The starting design was a helical minibinder of 91 residues, set against a bacterial antitoxin of the HicB family.

Target sequence: MMEHKGYLAHTEFDDEGNVFHGEVVNVRDVITFQGKTVEELRRAFQDSVEDYLTFCADRGEEPERPFAGRFTVRLSPEQHRRVVLAAEKAGKGIEKWMTKVVTQAAGSGTEGKSRKLSSQPLQPMRQTARRSS

Starting binder sequence: MLEEVLELVEDLEELAEEEMKNRLMRKSALAILDRFERLAESKAEKGELGPKEAVKIVDRLSKKMKRNFQPVVPEVAELFEELFEEFKREN

This is the structural model for those sequences.
Amino acid sequence: MMEHKGYLAHTEFDDEGNVFHGEVVNVRDVITFQGKTVEELRRAFQDSVEDYLTFCADRGEEPERPFAGRFTVRLSPEQHRRVVLAAEKAGKGIEKWMTKVVTQAAGSGTEGKSRKLSSQPLQPMRQTARRSS
Amino acid sequence: MLEEVLELVEDLEELAEEEMKNRLMRKSALAILDRFERLAESKAEKGELGPKEAVKIVDRLSKKMKRNFQPVVPEVAELFEELFEEFKREN
Repeated sequence: MMEHKGYLAHTEFDDEGNVFHGEVVNVRDVITFQGKTVEELRRAFQDSVEDYLTFCADRGEEPERPFAGRFTVRLSPEQHRRVVLAAEKAGKGIEKWMTKVVTQAAGSGTEGKSRKLSSQPLQPMRQTARRSS
Repeated sequence: MLEEVLELVEDLEELAEEEMKNRLMRKSALAILDRFERLAESKAEKGELGPKEAVKIVDRLSKKMKRNFQPVVPEVAELFEELFEEFKREN
């Protein structure tokens, strides 16, 4: 995933237009960009982040921090179904279940618990919590 | 000046909807235009949208649209540029 000043971008190839389309995924505002080559896409990404920062400054608003404890994941319909069912089996709301699972995986590496609790719920995960113990 | 900027943005939105065949590029153009519309509205609320600031905002929008779309849909980017040039002539 491309990164600039802490902002992360998801990219995809648009077959119809024969072009890469990208979007910043760790803020709520819509920040998009395009390019026909990897180099054009990287530049467009950087420019889009800089424009966002300038836009916030011009409005007198503080930009959303890229690690604000929120992000979006994209799941297939089947993956999404599995995550929801796993959270329900654990007796937790999907956000709380996801927070526990993801922070355990991020904090502990691999040793044990996060693998046994696989399948994450939805909603953003951030560096707001560490491993669950 | 807000009315003139908003009219330009509306014309650019109509052009994007008419000429951009790719749905993702059209979504991107509309998102950029919405952001600049909000910027102009914000400046106007603060009493800061005089002719000089309006031209700066429009120039920034023009550069953003060109940078994003000239490489991938140059024919549409040229149509956008015609609208920007018309705005500059009138203001």

The binder lay with its second and third helices across the target's strands and an adjoining helix. On the strand side, binder Asn22 hydrogen-bonded to target Asp14, and binder Ser28 to target Thr32 and Gln34, with nonpolar contacts nearby. On the helical side, binder Arg35 and Leu39 rested on target Phe55, while binder Arg60 and Arg67 formed salt bridges with target Asp58 and Asp47, respectively. All structures and effects on binding described here were computed, not measured. Each mutation was made on the best design so far, termed the baseline.

## Design K46R

Relative to the starting baseline, K46R neither raised nor lowered the predicted affinity. Lys46, in binder helix 2, had hydrogen-bonded to the backbone of target Arg59. Arginine preserved the positive charge and the ability to donate hydrogen bonds, which may explain the tolerance, although the variant could not be placed reliably. Lysine was retained.

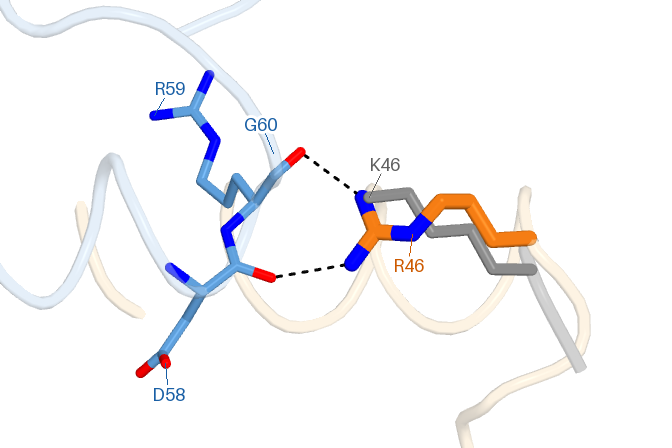
K46R near target Asp58, Arg59 and Gly60, with the old side chain in gray, the new one in orange and target residues in blue. Only one of the repeated predictions is pictured each time, with dashes for its possible hydrogen bonds; the discussion ignores those that don't recur across predictions.

## Design N68G

The N68G variant's modelled engagement with the target likely remained steady. Asn68, in binder helix 3, had only grazed target Thr32, Phe33 and Gln34. Glycine kept a marginal contact with Gln34, and binder Leu39 lost its contact with target Phe55. The asparagine apparently contributed little, and the baseline stood.

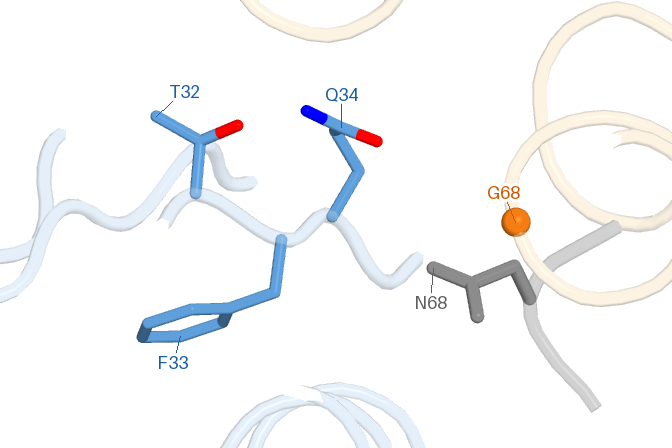
N68G beside target Thr32, Phe33 and Gln34.

## Design K43R

For K43R, the prediction was that binding held steady. Lys43, in binder helix 2, scarcely reached target Asp58, so exchanging one long cation for another probably mattered little. The variant's pose was uncertain, and the mutation was not carried forward.

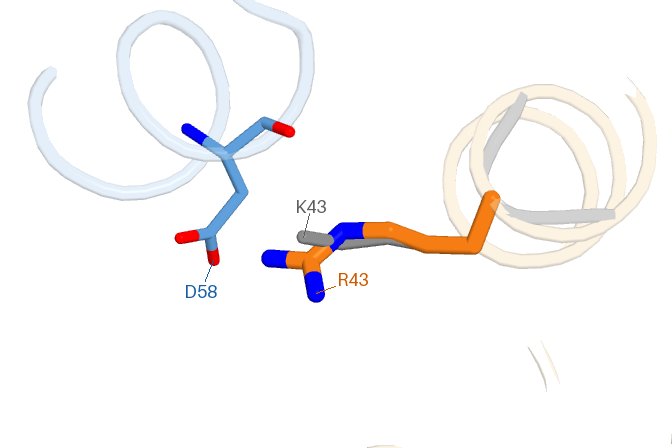
K43R superimposed on the baseline pose, near target Asp58.

## Design E78K

Modelling suggested that, upon E78K, the binder retained its affinity for the target. Glu78, in binder helix 4, had no persistent target contact, which may be why a charge reversal was tolerated. No dependable pose emerged for the variant, and glutamate stayed.

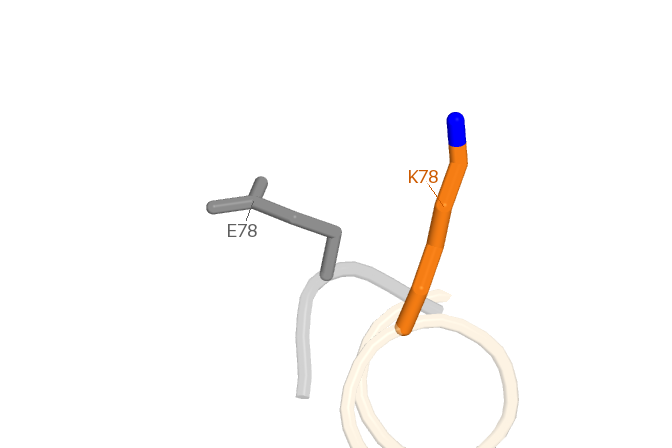
E78K, with no target residue close enough to be drawn.

## Design R35V

The predicted interaction of the R35V variant lost strength against the baseline. Arg35, in binder helix 2, had hydrogen-bonded to the backbone of target Val30 and lain against target Phe55. Valine's short side chain cannot donate a hydrogen bond and probably sacrificed both contacts, although its placement was unresolved. Arginine was kept.

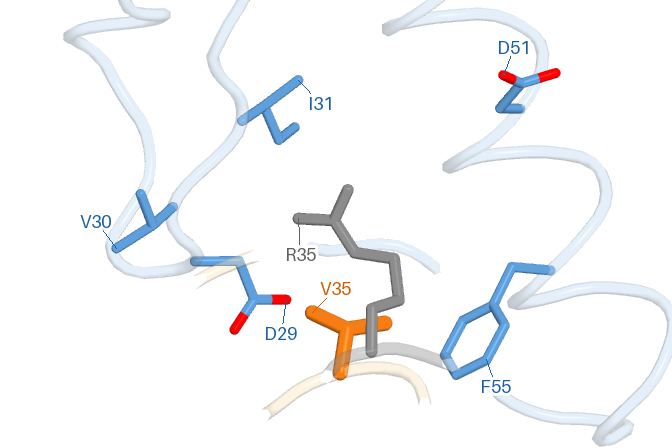
R35V among target Asp29, Val30, Ile31, Asp51 and Phe55.

## Design L61Y

L61Y greatly strengthened predicted binding. Leu61, in binder helix 3, had made no consistent target contact, and tyrosine only brushed target Phe55. Elsewhere, binder Arg38 settled against Phe55, binder Arg67 gained a salt bridge with target Asp51, and binder Val72 exchanged target Lys36 for Gln34. The direct contact seemed too slight to explain the gain, so the aromatic ring may have helped organize the surrounding interface. This design became the baseline.

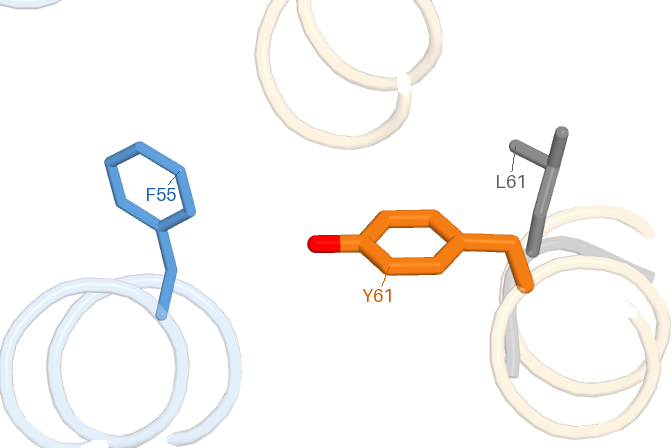
L61Y beside target Phe55.

## Design S42E

With S42E, computed affinity fell far below that of the new baseline. Ser42, in binder helix 2, had sat against target Arg59. Although glutamate can pair with arginine, its greater length may have crowded this close approach or brought its charge near target Glu61. No reliable pose was available to test either idea, and serine remained.

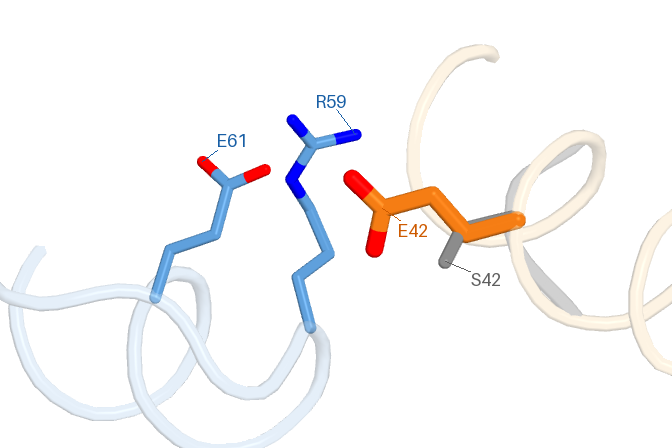
S42E overlaid on the baseline pose, with target Arg59 and Glu61.

## Design L39Y

The L39Y variant's modelled engagement with the target likely faded sharply. Leu39, in binder helix 2, had fitted against target Phe55 and Asp58. The variant could not be positioned with confidence, but a larger, rigid ring plausibly exceeded the space between the helices. The mutation was discarded.

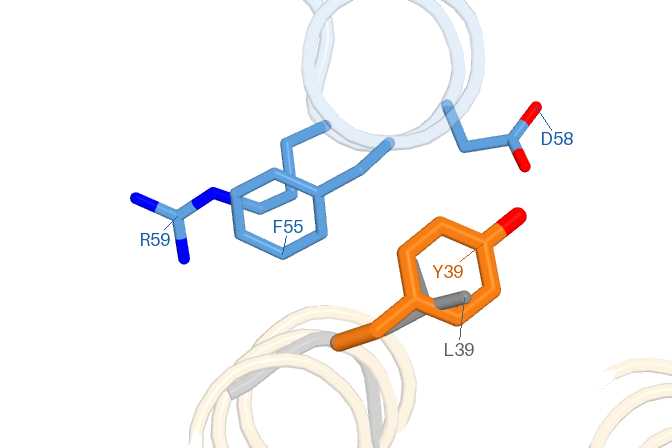
L39Y laid onto the baseline pose, with target Phe55, Asp58 and Arg59.

## Design L39A

For L39A, the computed result was that binding deteriorated. Alanine still touched target Phe55 but no longer reached Asp58, and a new backbone hydrogen bond between binder Arg38 and target Arg59 evidently did not compensate. Together with the tyrosine result, this suggested a site sized for leucine, where underfilling cost less than overfilling. Leucine stayed.

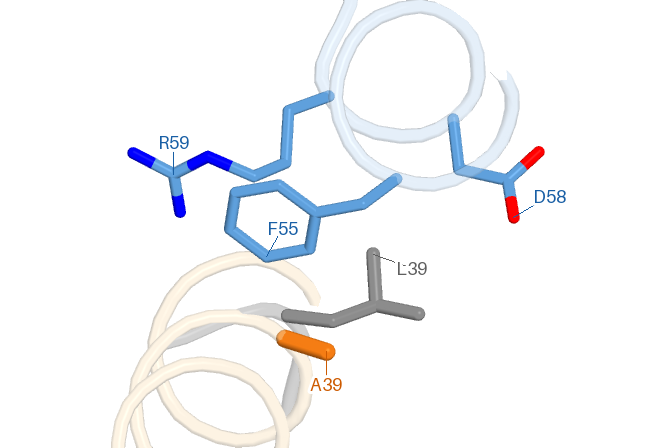
L39A facing target Phe55, Asp58 and Arg59.

## Design M25N

Modelling suggested that, upon M25N, the binder lost affinity for the target. Met25, in binder helix 2, had covered target Val19, whereas asparagine lay against target His21. Binder Arg67 also lost its packing against target Asp47. Giving up a nonpolar partner for the valine was a likely cause, and methionine was retained.

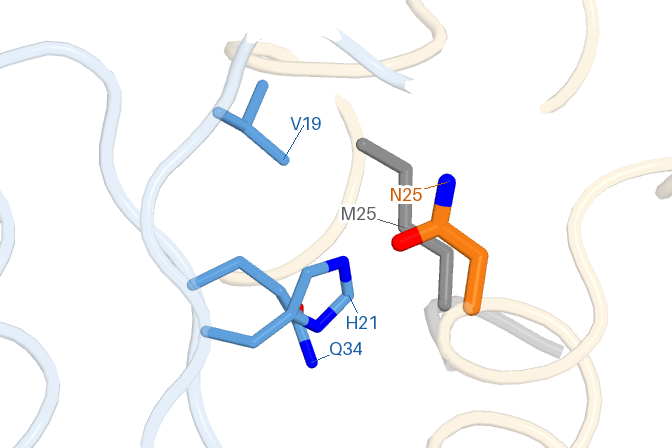
M25N near target Val19, His21 and Gln34.

## Design Y61I

The predicted interaction of the Y61I variant lost much of the baseline's strength. Binder Tyr61 had touched target Phe55 only lightly, and the isoleucine variant had no trustworthy pose. Since both leucine and isoleucine fared far worse than tyrosine, hydrophobicity alone seemed insufficient, and the ring's shape, reach or hydroxyl probably mattered. Tyrosine was kept.

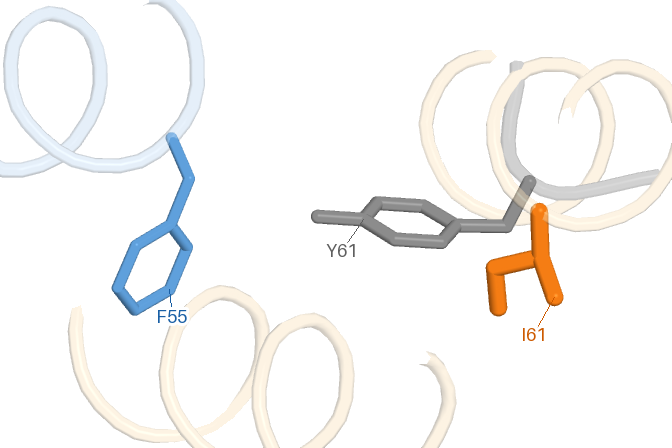
Y61I superimposed on the baseline pose, beside target Phe55.

## Design M25Y

M25Y severely weakened predicted binding. Tyrosine preserved methionine's contact with target Val19 and added one with Gln34, while binder Pro71 gained a backbone hydrogen bond to target Lys36. However, packing was lost between binder Val72 and target Gln34, and between binder Arg67 and target Asp47. The rigid ring may have displaced neighbours that flexible methionine accommodated. The baseline was unchanged.

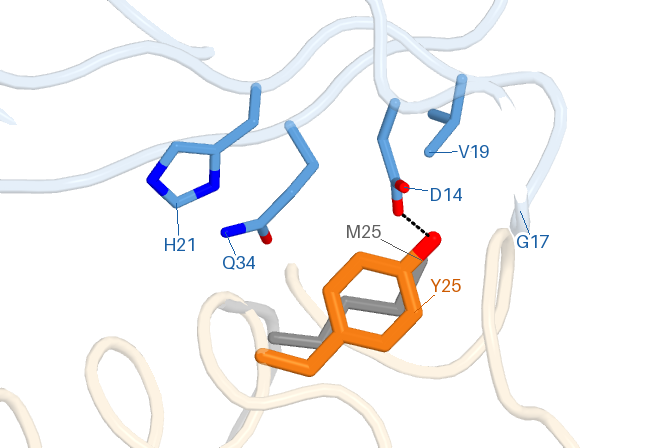
M25Y among target Asp14, Gly17, Val19, His21 and Gln34.

## Design R38V

Relative to the baseline, R38V lowered the expected affinity by a wide margin. Arg38, in binder helix 2, had formed a salt bridge with target Asp29 and leaned on Phe55, benefits that apparently outweighed the like charge of nearby target Arg59. Valine lacked both the charge and the reach, though its actual contacts could not be established. Arginine remained.

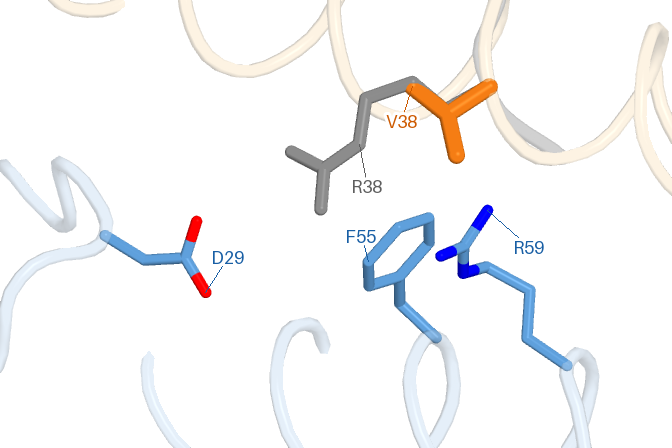
R38V overlaid on the baseline pose, with target Asp29, Phe55 and Arg59.

## Design A31I

The A31I variant's modelled engagement with the target likely faded. Both alanine and isoleucine, in binder helix 2, contacted target Val30. In the variant, however, binder Arg38 lost its salt bridge to target Asp29, and binder Arg67 its packing against target Asp47. The branched side chain may have wedged the surfaces apart, and it was not adopted.

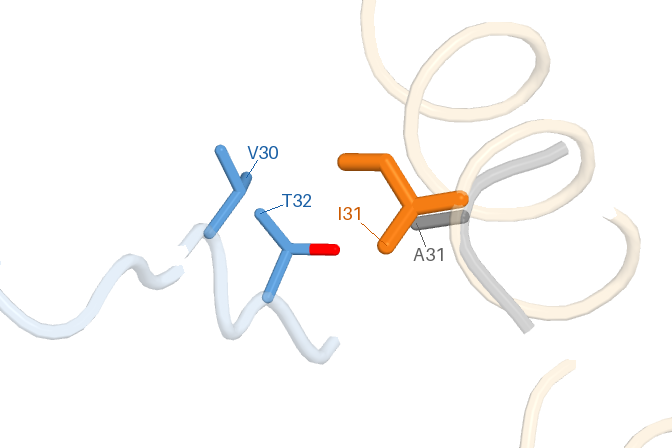
A31I beside target Val30 and Thr32.

## Design N68Q

For N68Q, the prediction was that binding improved greatly. Binder Asn68 had merely skimmed target Gln34, Ser48 and Asp51. Glutamine, longer by a methylene group, hydrogen-bonded to target Gln34, Ser48 and the backbone of Thr32. The extra reach probably let the amide link the target's strand and helix, as neither asparagine nor glycine had done.

Nearby, binder Lys64 and Arg67 gave up salt bridges to target Asp51, but Lys64 gained a salt bridge to target Asp47 and a hydrogen bond to Ser48. Binder Arg60 also came to rest on target Thr54. The design carrying L61Y and N68Q became the baseline.

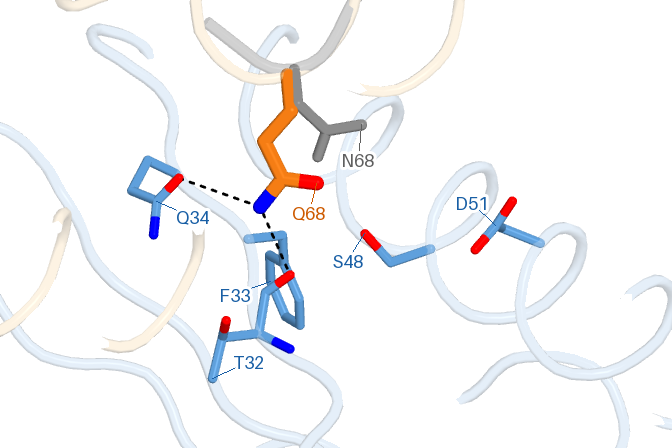
N68Q among target Thr32, Phe33, Gln34, Ser48 and Asp51.

## Design N22S

Modelling suggested that, upon N22S, the binder gained affinity for the target. In the loop before binder helix 2, serine preserved asparagine's hydrogen bond to target Asp14 and also nestled against Glu16. Binder Arg23 gained a backbone hydrogen bond to that glutamate, binder Met25 reached target Gly17, and binder Gln68 added a hydrogen bond to target Thr32. The smaller side chain may have let the loop approach more closely. N22S joined the baseline.

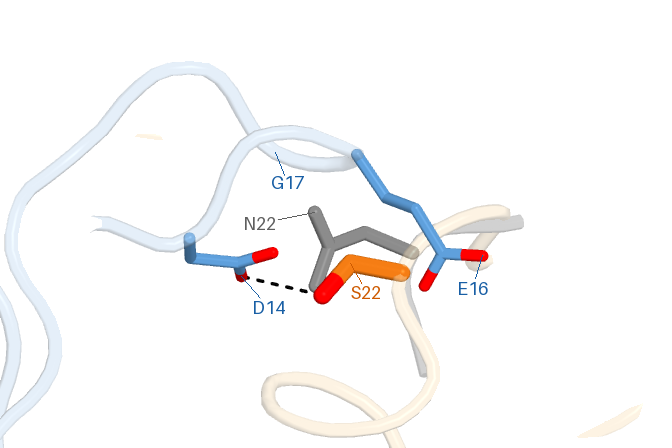
N22S near target Asp14, Glu16 and Gly17.

## Design K46Q

The predicted interaction of the K46Q variant kept the strength of the baseline. Binder Lys46 by then made only glancing contact with target Asp58 and Arg59, and glutamine made none that persisted. As with arginine earlier, the result suggested a peripheral position. Lysine was retained.

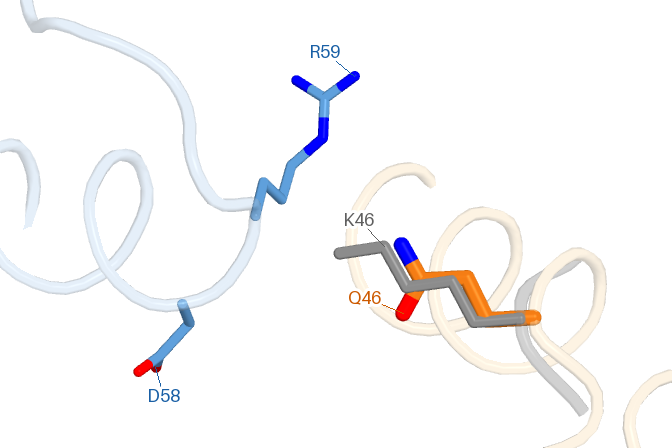
K46Q near target Asp58 and Arg59.

## The resulting interface

The best design overall combined N22S, L61Y and N68Q. It was predicted to bind far better than the starting design, and its interface was modelled with confidence.

Final binder sequence: MLEEVLELVEDLEELAEEEMKSRLMRKSALAILDRFERLAESKAEKGELGPKEAVKIVDRYSKKMKRQFQPVVPEVAELFEELFEEFKREN

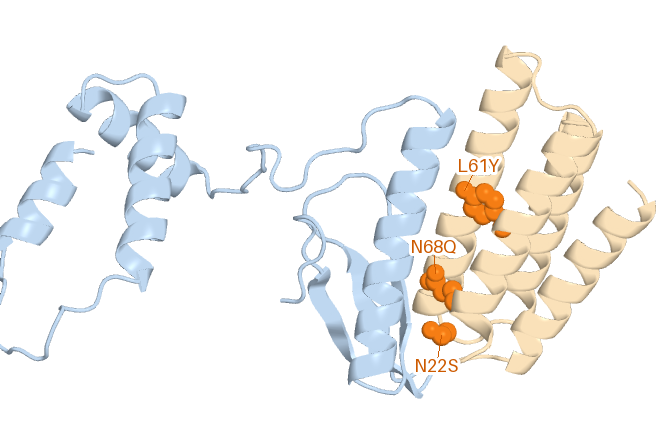
The whole final complex, with the target in pale blue, the binder in pale orange and side chains that differ from the start as orange spheres.

Around target Phe55, the predictions favored long arginines at binder positions 35 and 38, able to lie against the ring while reaching the target's Val30 backbone and Asp29, respectively. They also favored a medium-sized leucine at 39 and tyrosine at 61. Along the target's strands, they preferred a small hydrogen-bonding residue at binder position 22, a flexible nonpolar one at 25, and at 68 an amide long enough to join target Thr32 and Gln34 to Ser48. Binder Ser28 supplied further hydrogen bonds, and binder Arg60, Lys64 and Arg67 complemented the acidic target helix, although none of these was varied.

The predictions argued against adding bulk at binder position 31, placing glutamate at 42, shortening the arginines at 35 and 38 to valine, or using leucine or isoleucine at 61. Positions 25 and 39 fared worse with both the smaller and the larger replacements tried, whereas mutations at 43, 46 and 78 made little difference. Overall, the modelled target favored a positively charged binder face, with small side chains where the surfaces came close and longer ones where a polar partner lay within reach.